# Side-chain swaps in an antibody Fv against ribosome hibernation promoting factor

The target is ribosome hibernation promoting factor from Betaproteobacteria.

Target sequence: MNLKINSRHVEVTPGMREHLEAGFAKIRKHFDHVIDASAFLIVDKAKEKDLRQTAEITIHLKGKELFAQAHHSDLYHAMDAVVDKLERQVVKHKEKIQDHHHEKHLD

Starting heavy (HC) and light (LC) variable domains, each numbered sequentially: VH: QVQLQQSGGGLVQPGGSMKIFCAASGFTFSRFLMDWVRQSPEKGLEWVAEILNKVNKYETYYAESVKGRFTITRDDSKSRMSLQMNSLRAEDTGIYYCSGFHNFFDYWGQGTTVTVSS VL: DIQLTQTPLSLPVSLGDQASISCRSSQSFSDNPEDVNLHWYLQKPGQSPKLLIYKTTDLQSGVPDRFSGSGSGTDFTLKISSVEAEDLGVYFCSQTSGLLTFGGGTKLEIK

Predicted starting complex, target first:
Amino acid sequence: MNLKINSRHVEVTPGMREHLEAGFAKIRKHFDHVIDASAFLIVDKAKEKDLRQTAEITIHLKGKELFAQAHHSDLYHAMDAVVDKLERQVVKHKEKIQDHHHEKHLD
Amino acid sequence: QVQLQQSGGGLVQPGGSMKIFCAASGFTFSRFLMDWVRQSPEKGLEWVAEILNKVNKYETYYAESVKGRFTITRDDSKSRMSLQMNSLRAEDTGIYYCSGFHNFFDYWGQGTTVTVSS
Amino acid sequence: DIQLTQTPLSLPVSLGDQASISCRSSQSFSDNPEDVNLHWYLQKPGQSPKLLIYKTTDLQSGVPDRFSGSGSGTDFTLKISSVEAEDLGVYFCSQTSGLLTFGGGTKLEIK
Repeated sequence: MNLKINSRHVEVTPGMREHLEAGFAKIRKHFDHVIDASAFLIVDKAKEKDLRQTAEITIHLKGKELFAQAHHSDLYHAMDAVVDKLERQVVKHKEKIQDHHHEKHLD
Repeated sequence: QVQLQQSGGGLVQPGGSMKIFCAASGFTFSRFLMDWVRQSPEKGLEWVAEILNKVNKYETYYAESVKGRFTITRDDSKSRMSLQMNSLRAEDTGIYYCSGFHNFFDYWGQGTTVTVSS
Repeated sequence: DIQLTQTPLSLPVSLGDQASISCRSSQSFSDNPEDVNLHWYLQKPGQSPKLLIYKTTDLQSGVPDRFSGSGSGTDFTLKISSVEAEDLGVYFCSQTSGLLTFGGGTKLEIK
């Protein structure tokens, strides 16, 4: 929805878009105060096939940027790895807010 | 403030060598893919070389017209990219731009002129 | 390599005119514009190229909404709804689905 997807050396397919948007929806279940988010997909055209494909996701929260990247021989696995990393970061960020919030701000 | 500051260039004879540089500031250089693009009246904008970022193992790509003669390198600790140009030909004459790209960010240097002439 | 062919080579206009610039690709891209890595740059005299439109339709930050992009497959168009003096210069399409290539350019100039 508010996930922008860009790429280099590969076109974003409907399948890739759906996969990333589903992963982003998982992240939003944990934390719904996301300002915006973007994904960047890169295909490495090198002859070596190991870890040729990269996914990155950046999430802007109120006063904070969360970032993850991963690569894999398969782009969909790279996407899954990034989503998993960000899901963990969002949960950790949520817990950090809860630990610092020992009284409510009434501004 | 984001800046790609270029240096080097000038006049060189055919068969000669030259190195040109691009220095970055104001952004996370190590995330960016870096390119050299040259411009001449005859060919317009012509891609020359690309070096990927650290996560992509700094893989390099070259246009066929420069393959084997040009070498792109980067030093992320100095936020610097360079292009070594060997066996220069008249057709290599032009304005050379460094360009950085990451996600939705696109930055260009001011250009430096390389003239290959007797 | 993916070749991009721009038309026209020169486009004389009066200020306030609508302008339309075409870019044709040697390779067919996606039928969905938002999936196509086709971009538009403006180069003003004495300056480096500046990104205006990325991924066929999306305006780069700071680009006025009189600019628009469209197209899919092999045919792409940049339009300027009402040309202003600051819009004059040379327009290039480019693509990054493969290794970076540029169109030949279209000079937008005053009649």

All structures and binding changes described here come from a computer model's assessment of predicted interfaces, not from measurement.

## HC leucine 33 to aspartate

The first mutant alters HC Leu33, a CDR-H1 residue that rests against the target's Arg8. (Throughout, residues without HC or LC belong to the target.) Predicted binding is far weaker. The model cannot place this mutant reliably, so its contacts are unknown. Although aspartate complements arginine, HC Asp35 and HC Glu50 already pair with Arg8, and another acid may crowd them while removing nonpolar surface.

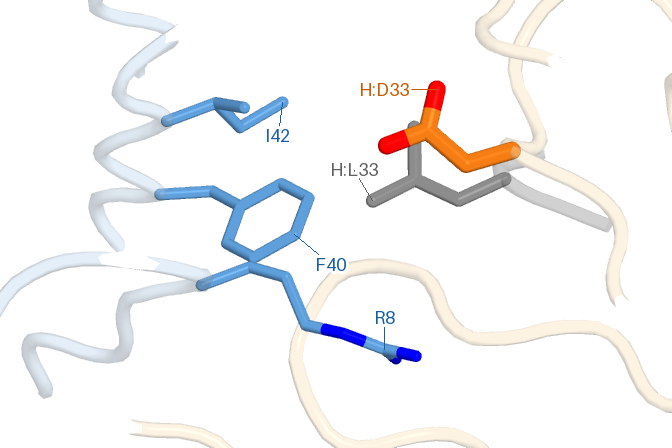
HC leucine 33 to aspartate, overlaid on the earlier pose near Arg8, Phe40 and Ile42, with the old side chain gray, the new one orange and target residues blue. The close-ups each come from a single predicted structure, whose polar contacts are dashed; the text goes by what most predictions agree on, which may be fewer bonds.

## HC asparagine 56 to glutamine

In CDR-H2, HC Asn56 hydrogen-bonds to Thr54. The swap is predicted to improve binding, and this mutant becomes the running best. Glutamine keeps that bond, adds one to the Arg52 backbone and lies against Ile42. Its extra methylene probably lets the amide reach further across the target's strands.

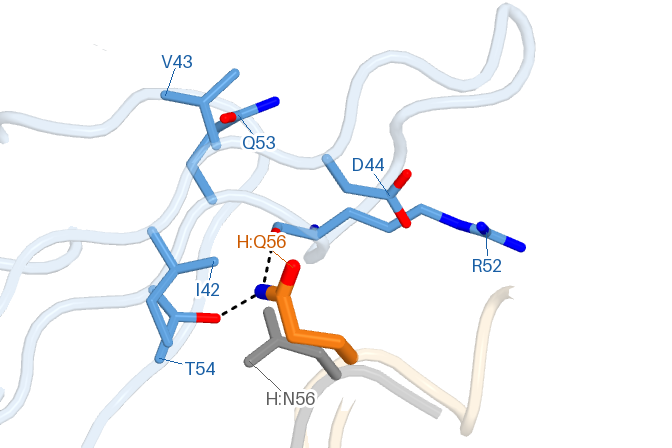
HC asparagine 56 to glutamine, with Ile42, Arg52 and Thr54.

## HC leucine 52 to valine, LC leucine 99 to isoleucine and LC leucine 100 to aspartate

HC Leu52 in CDR-H2 grazes His9 and Asp44, while in CDR-L3, LC Leu99 brushes His9 and LC Leu100 brushes Arg8. The mutant is predicted to bind worse and is dropped. HC Val52 loses touch with the target, LC Ile99 only skims Lys45, and LC Asp100 forms a salt bridge with Arg8. That bridge may not repay the cost of burying another charge, but the three effects cannot be separated.

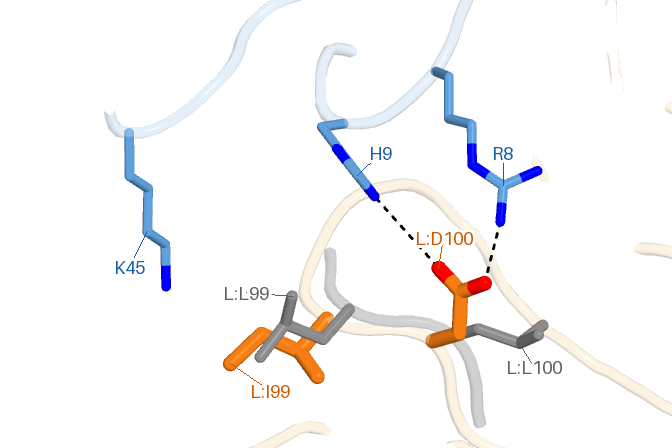
LC leucine 100 to aspartate and leucine 99 to isoleucine, with Arg8, His9 and Lys45.

## HC phenylalanine 101 to leucine and HC asparagine 103 to histidine

Both positions lie in CDR-H3 and contact Phe40. HC Phe101 also leans on Arg8, and HC Asn103 hydrogen-bonds to Ser38 and, through its backbone, to Asn6. Together the swaps are predicted to be very harmful. HC Leu101 offers only a backbone bond to Arg8. HC His103 keeps the Asn6 bond and lies along Ser38, Ala39 and Phe40 without bonding to the serine. Lost aromatic packing is a plausible cause, though not isolated here.

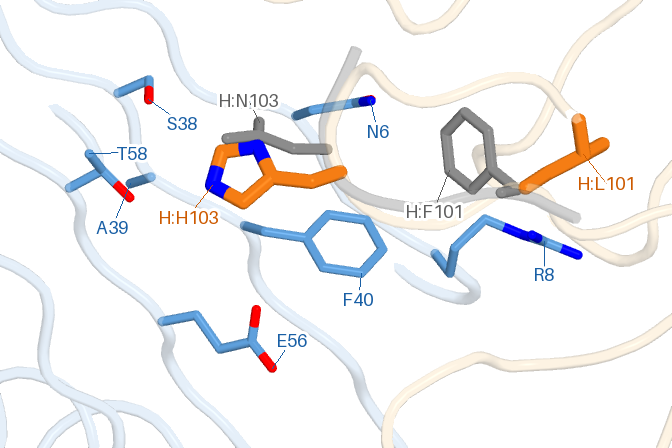
HC phenylalanine 101 to leucine and asparagine 103 to histidine, with Asn6, Arg8, Ser38 and Phe40.

## LC threonine 96 to alanine

LC Thr96 in CDR-L3 sits against Arg8 and shares a backbone hydrogen bond with His9. With alanine, predicted binding is weaker, so threonine stays. Both interactions survive, which leaves the loss unexplained by the contacts.

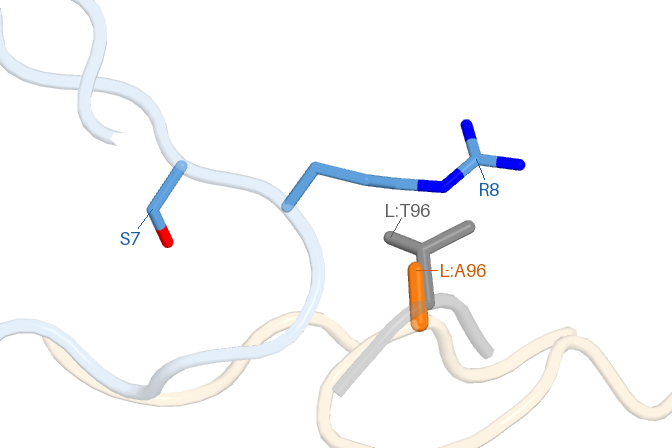
LC threonine 96 to alanine, with Ser7 and Arg8.

## HC valine 55 to isoleucine, LC aspartate 58 to asparagine and LC serine 97 to threonine

HC Val55 in CDR-H2 covers Thr54, Gln69 and His71. LC Asp58 in CDR-L2 has no lasting contact, and LC Ser97 in CDR-L3 lightly meets His9 to Glu11 and Lys45. This mutant is predicted to bind better, and all three swaps enter the running best. HC Ile55 extends to Ala70, LC Thr97 settles against Glu11, and LC Asn58 stays clear of the target. LC Gly98 gains a backbone bond to His9, and LC Lys55 bonds to the Ile5 backbone. A closer light-chain fit may contribute, but no single swap can take the credit.

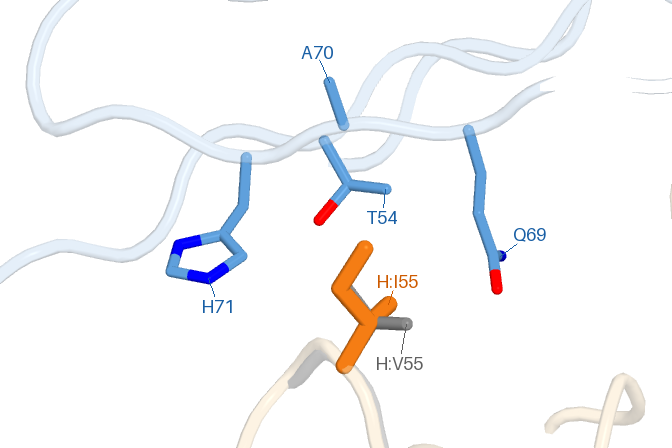
HC valine 55 to isoleucine, with Thr54, Gln69, Ala70 and His71.

## HC glutamine 56 to asparagine, HC asparagine 103 to histidine and LC leucine 38 to isoleucine

HC Gln56 spans Ile42, Arg52 and Thr54, HC Asn103 engages Asn6, Ser38 and Phe40, and LC Leu38 in CDR-L1 makes no regular contact. The combination is predicted to be harmless but brings no gain, and the running best stands. HC Asn56 holds only Thr54, whereas HC His103 now bonds to both Ser38 and Glu56, perhaps in compensation. LC Ile38 remains uninvolved. Histidine's tolerance here points toward HC Leu101 as the problem in the earlier pair.

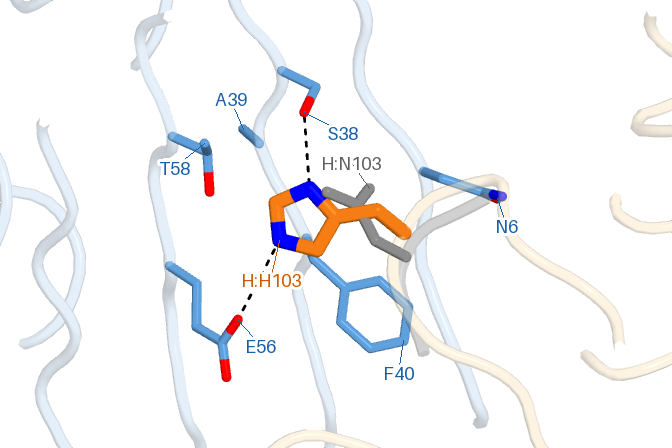
HC asparagine 103 to histidine, with Asn6, Ser38, Phe40 and Glu56.

## HC glutamate 59 to arginine and LC tyrosine 54 to tryptophan

HC Glu59 in CDR-H2 presses its negative charge close to Asp44. LC Tyr54, a framework residue, has no consistent target contact. The pair is predicted to be helpful and becomes part of the running best. HC Arg59 forms a salt bridge with Asp44, touches Ala46 and bonds to the Asp50 backbone, while the larger LC Trp54 reaches Asn6. Nearby, HC Ile55 and HC Gln56 gain hydrogen bonds to the target backbone. Turning repulsion into attraction probably helps, although the tryptophan may contribute too.

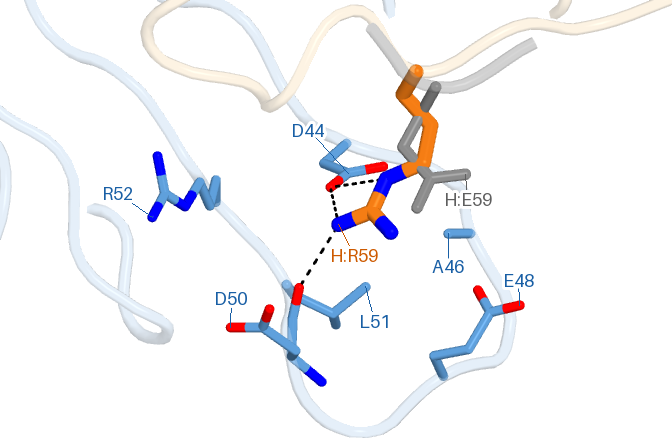
HC glutamate 59 to arginine, with Asp44, Ala46 and Asp50.

## HC leucine 33 to alanine

In the running best, HC Leu33 touches both Arg8 and Ile42. Shortening it is predicted to impair binding, and leucine is kept. Alanine reaches neither partner, suggesting that leucine's nonpolar bulk fills useful space between them.

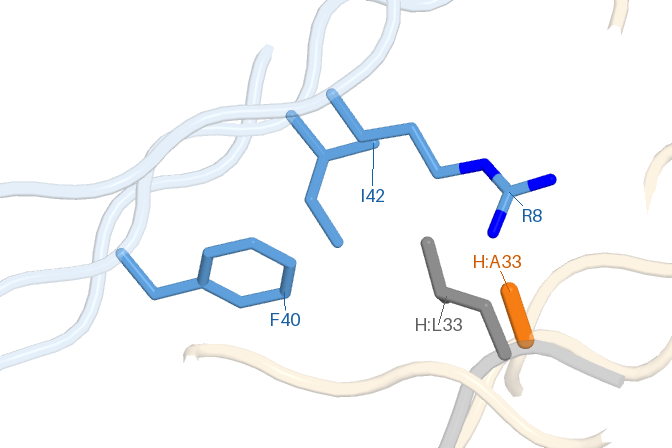
HC leucine 33 to alanine, with Arg8, Phe40 and Ile42.

## HC leucine 33 to tyrosine and LC leucine 99 to phenylalanine

These swaps put rings in place of HC Leu33, against Arg8 and Ile42, and LC Leu99, at the fringe of His9. The mutant is predicted to bind much worse. HC Tyr33 meets Phe40 and Ile42 but leaves Arg8, and HC Gln56 loses its hold on Ile42. LC Phe99 still only grazes His9. Tyrosine may be too large for this space, though the phenylalanine could share the blame.

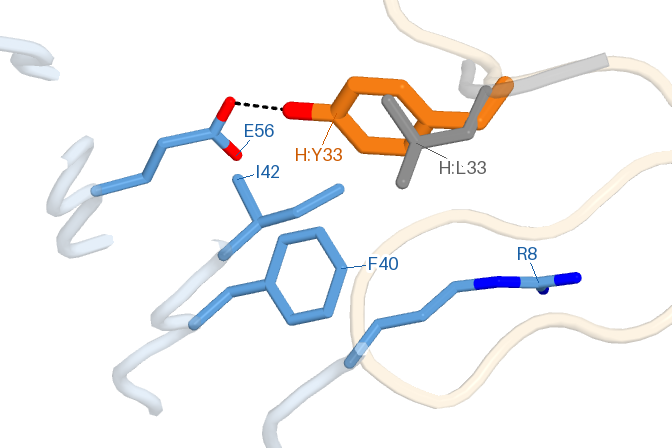
HC leucine 33 to tyrosine, with Arg8, Phe40 and Ile42.

## HC arginine 59 to glycine, LC aspartate 35 to asparagine and LC leucine 100 to phenylalanine

HC Arg59 forms a salt bridge with Asp44, as LC Asp35 in CDR-L1 does with Arg17, while LC Leu100 skims Arg8. Predicted binding weakens, leaving the running best unchanged. HC Gly59 only brushes Arg52, and the neighboring bridge between HC Lys57 and Asp50 disappears. LC Asn35 hydrogen-bonds to Arg17 and the Val12 backbone, and LC Phe100 adds no firm contact. Neutral bonds may be poor substitutes for the lost charge pairs.

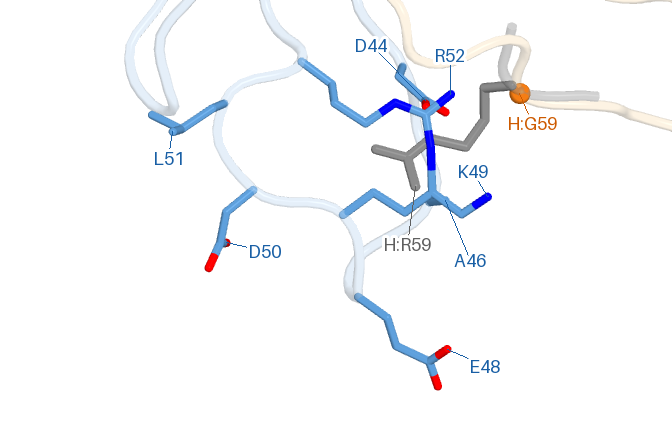
HC arginine 59 to glycine, with Asp44, Ala46, Asp50 and Arg52.

## HC isoleucine 55 to alanine, HC glutamine 56 to asparagine and LC glycine 98 to serine

HC Ile55 covers Thr54 and Gln69 to His71, HC Gln56 bonds to Ile42, Arg52 and Thr54, and LC Gly98 in CDR-L3 bonds through its backbone to His9. The three swaps are predicted to be harmful and are discarded. HC Ala55 retains only a backbone bond to Arg52, HC Asn56 loses the Ile42 bond, and LC Ser98 loses the His9 bond. Any of these losses could matter.

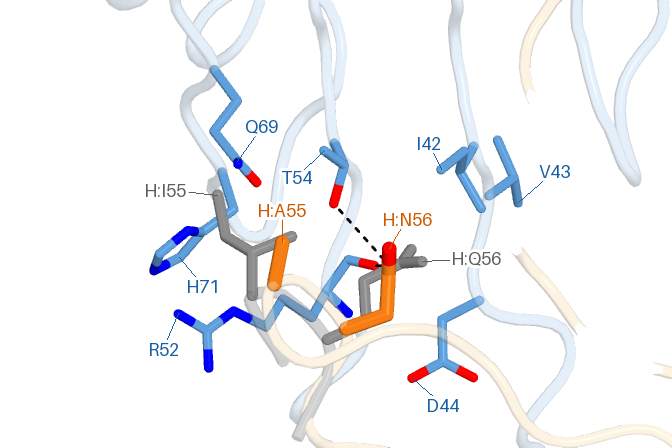
HC isoleucine 55 to alanine and glutamine 56 to asparagine, with Ile42, Arg52, Thr54, Gln69 and His71.

## HC isoleucine 55 to valine

This swap alone trims the side chain covering Thr54, Gln69, Ala70 and His71. Predicted binding is essentially unchanged, and isoleucine remains in the running best. Valine gives up only Ala70, so either branched residue seems sufficient. The earlier gain that included HC Ile55 may therefore owe more to its light-chain companions.

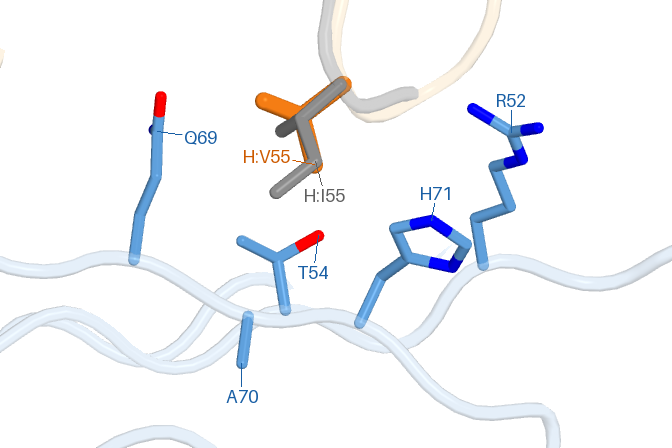
HC isoleucine 55 to valine, with Thr54, Gln69, Ala70 and His71.

## HC arginine 59 to glutamate and LC threonine 97 to serine

Two starting residues return, replacing HC Arg59, which holds Asp44, Ala46 and Asp50, and LC Thr97, now lightly touching His9 to Glu11 and Lys45. The mutant is predicted to bind far worse. HC Glu59 finds a salt bridge with Arg52 but again crowds Asp44 with like charge, and HC Ile55 and HC Gln56 each lose a hydrogen bond. LC Ser97 makes a backbone bond to Val10. Renewed repulsion is a likely factor, though the serine's share is unknown.

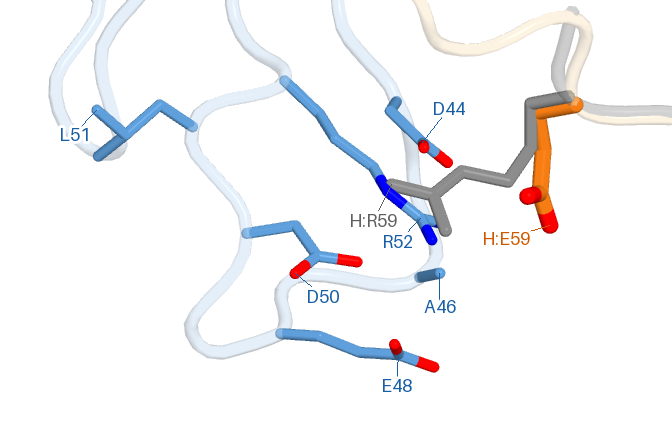
HC arginine 59 to glutamate, with Asp44, Asp50 and Arg52.

## HC phenylalanine 101 to glycine

The ring of HC Phe101 contacts both Arg8 and Phe40. Removing it is predicted to impair binding severely. Glycine makes no lasting contact, and HC Asn103 lets go of Asn6 and Ser38. New contacts to Arg8 from HC Asn103 and HC Phe105 do not compensate. The ring probably both fills the interface and holds CDR-H3 in shape.

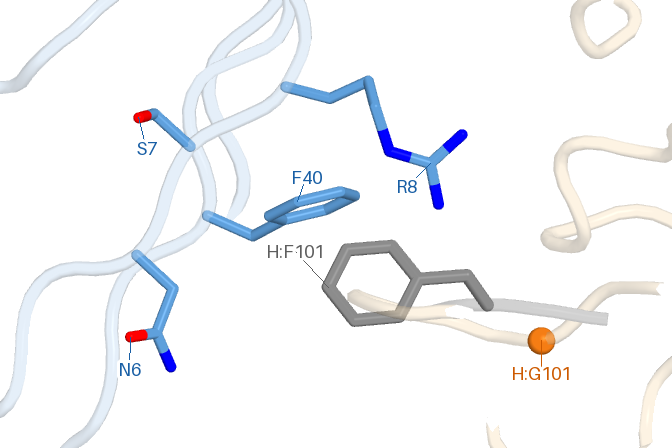
HC phenylalanine 101 to glycine, with Asn6, Arg8 and Phe40.

## HC glutamine 56 to asparagine and LC threonine 97 to asparagine

HC Gln56 links Ile42, Arg52 and Thr54, while LC Thr97 rests loosely by His9 to Glu11. With both swaps, predicted binding is much weaker. HC Asn56 keeps only its Thr54 bond, and HC Ile55 and HC Lys57 release their holds on Arg52 and Asp50. LC Asn97 gains a hydrogen bond to Glu11. The shorter heavy-chain amide may loosen CDR-H2, but it was tolerated in one earlier combination, so LC Asn97 may also be costly.

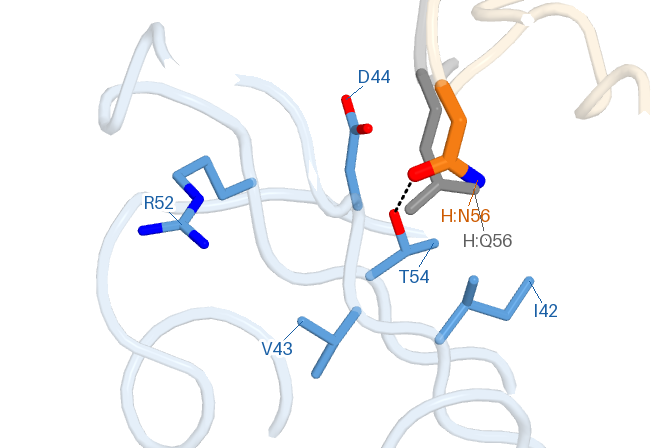
HC glutamine 56 to asparagine, with Ile42, Arg52 and Thr54.

## The final design

The overall best carries HC Ile55, Gln56 and Arg59 with LC Trp54, Asn58 and Thr97. It is predicted to bind far better than the starting design, and its interface is modelled with confidence.

Final sequences: VH: QVQLQQSGGGLVQPGGSMKIFCAASGFTFSRFLMDWVRQSPEKGLEWVAEILNKIQKYRTYYAESVKGRFTITRDDSKSRMSLQMNSLRAEDTGIYYCSGFHNFFDYWGQGTTVTVSS VL: DIQLTQTPLSLPVSLGDQASISCRSSQSFSDNPEDVNLHWYLQKPGQSPKLLIWKTTNLQSGVPDRFSGSGSGTDFTLKISSVEAEDLGVYFCSQTTGLLTFGGGTKLEIK

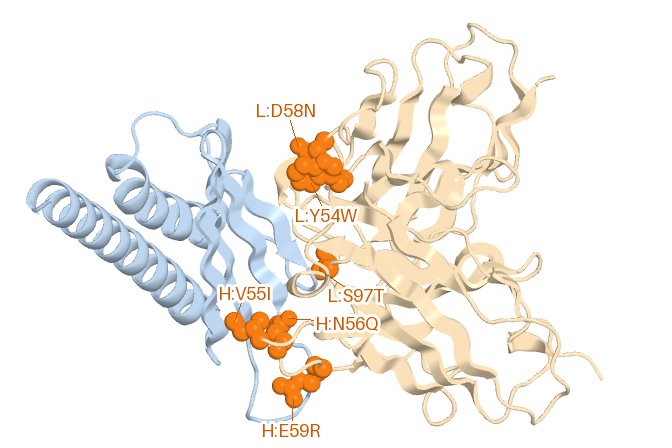
The final complex, with the target pale blue, the binder pale orange and side chains that differ from the start as orange spheres.

## What the predictions favor

The interface centers on Arg8 and Phe40. The predictions favor an aromatic ring at HC 101, a medium-sized aliphatic residue at HC 33 and threonine over alanine at LC 96. HC Asp35 and HC Glu50, never varied, already supply Arg8 with charge partners.

Along the loop from Asp44 to Arg52 and the adjoining strands, the favored pattern is valine or isoleucine at HC 55, the longer amide of glutamine at HC 56, and arginine at HC 59 facing Asp44. On the light chain, the best design keeps LC Asp35 opposite Arg17, LC Gly98 beside His9, and LC Trp54 and Thr97, although none was tested alone.

The predictions argue against further acids around Arg8, negative charge beside Asp44, shrinking HC 33 or HC 101, and probably a large ring at HC 33. A new salt bridge or hydrogen bond is not enough in itself, since several mutants gain one and are still predicted to bind worse.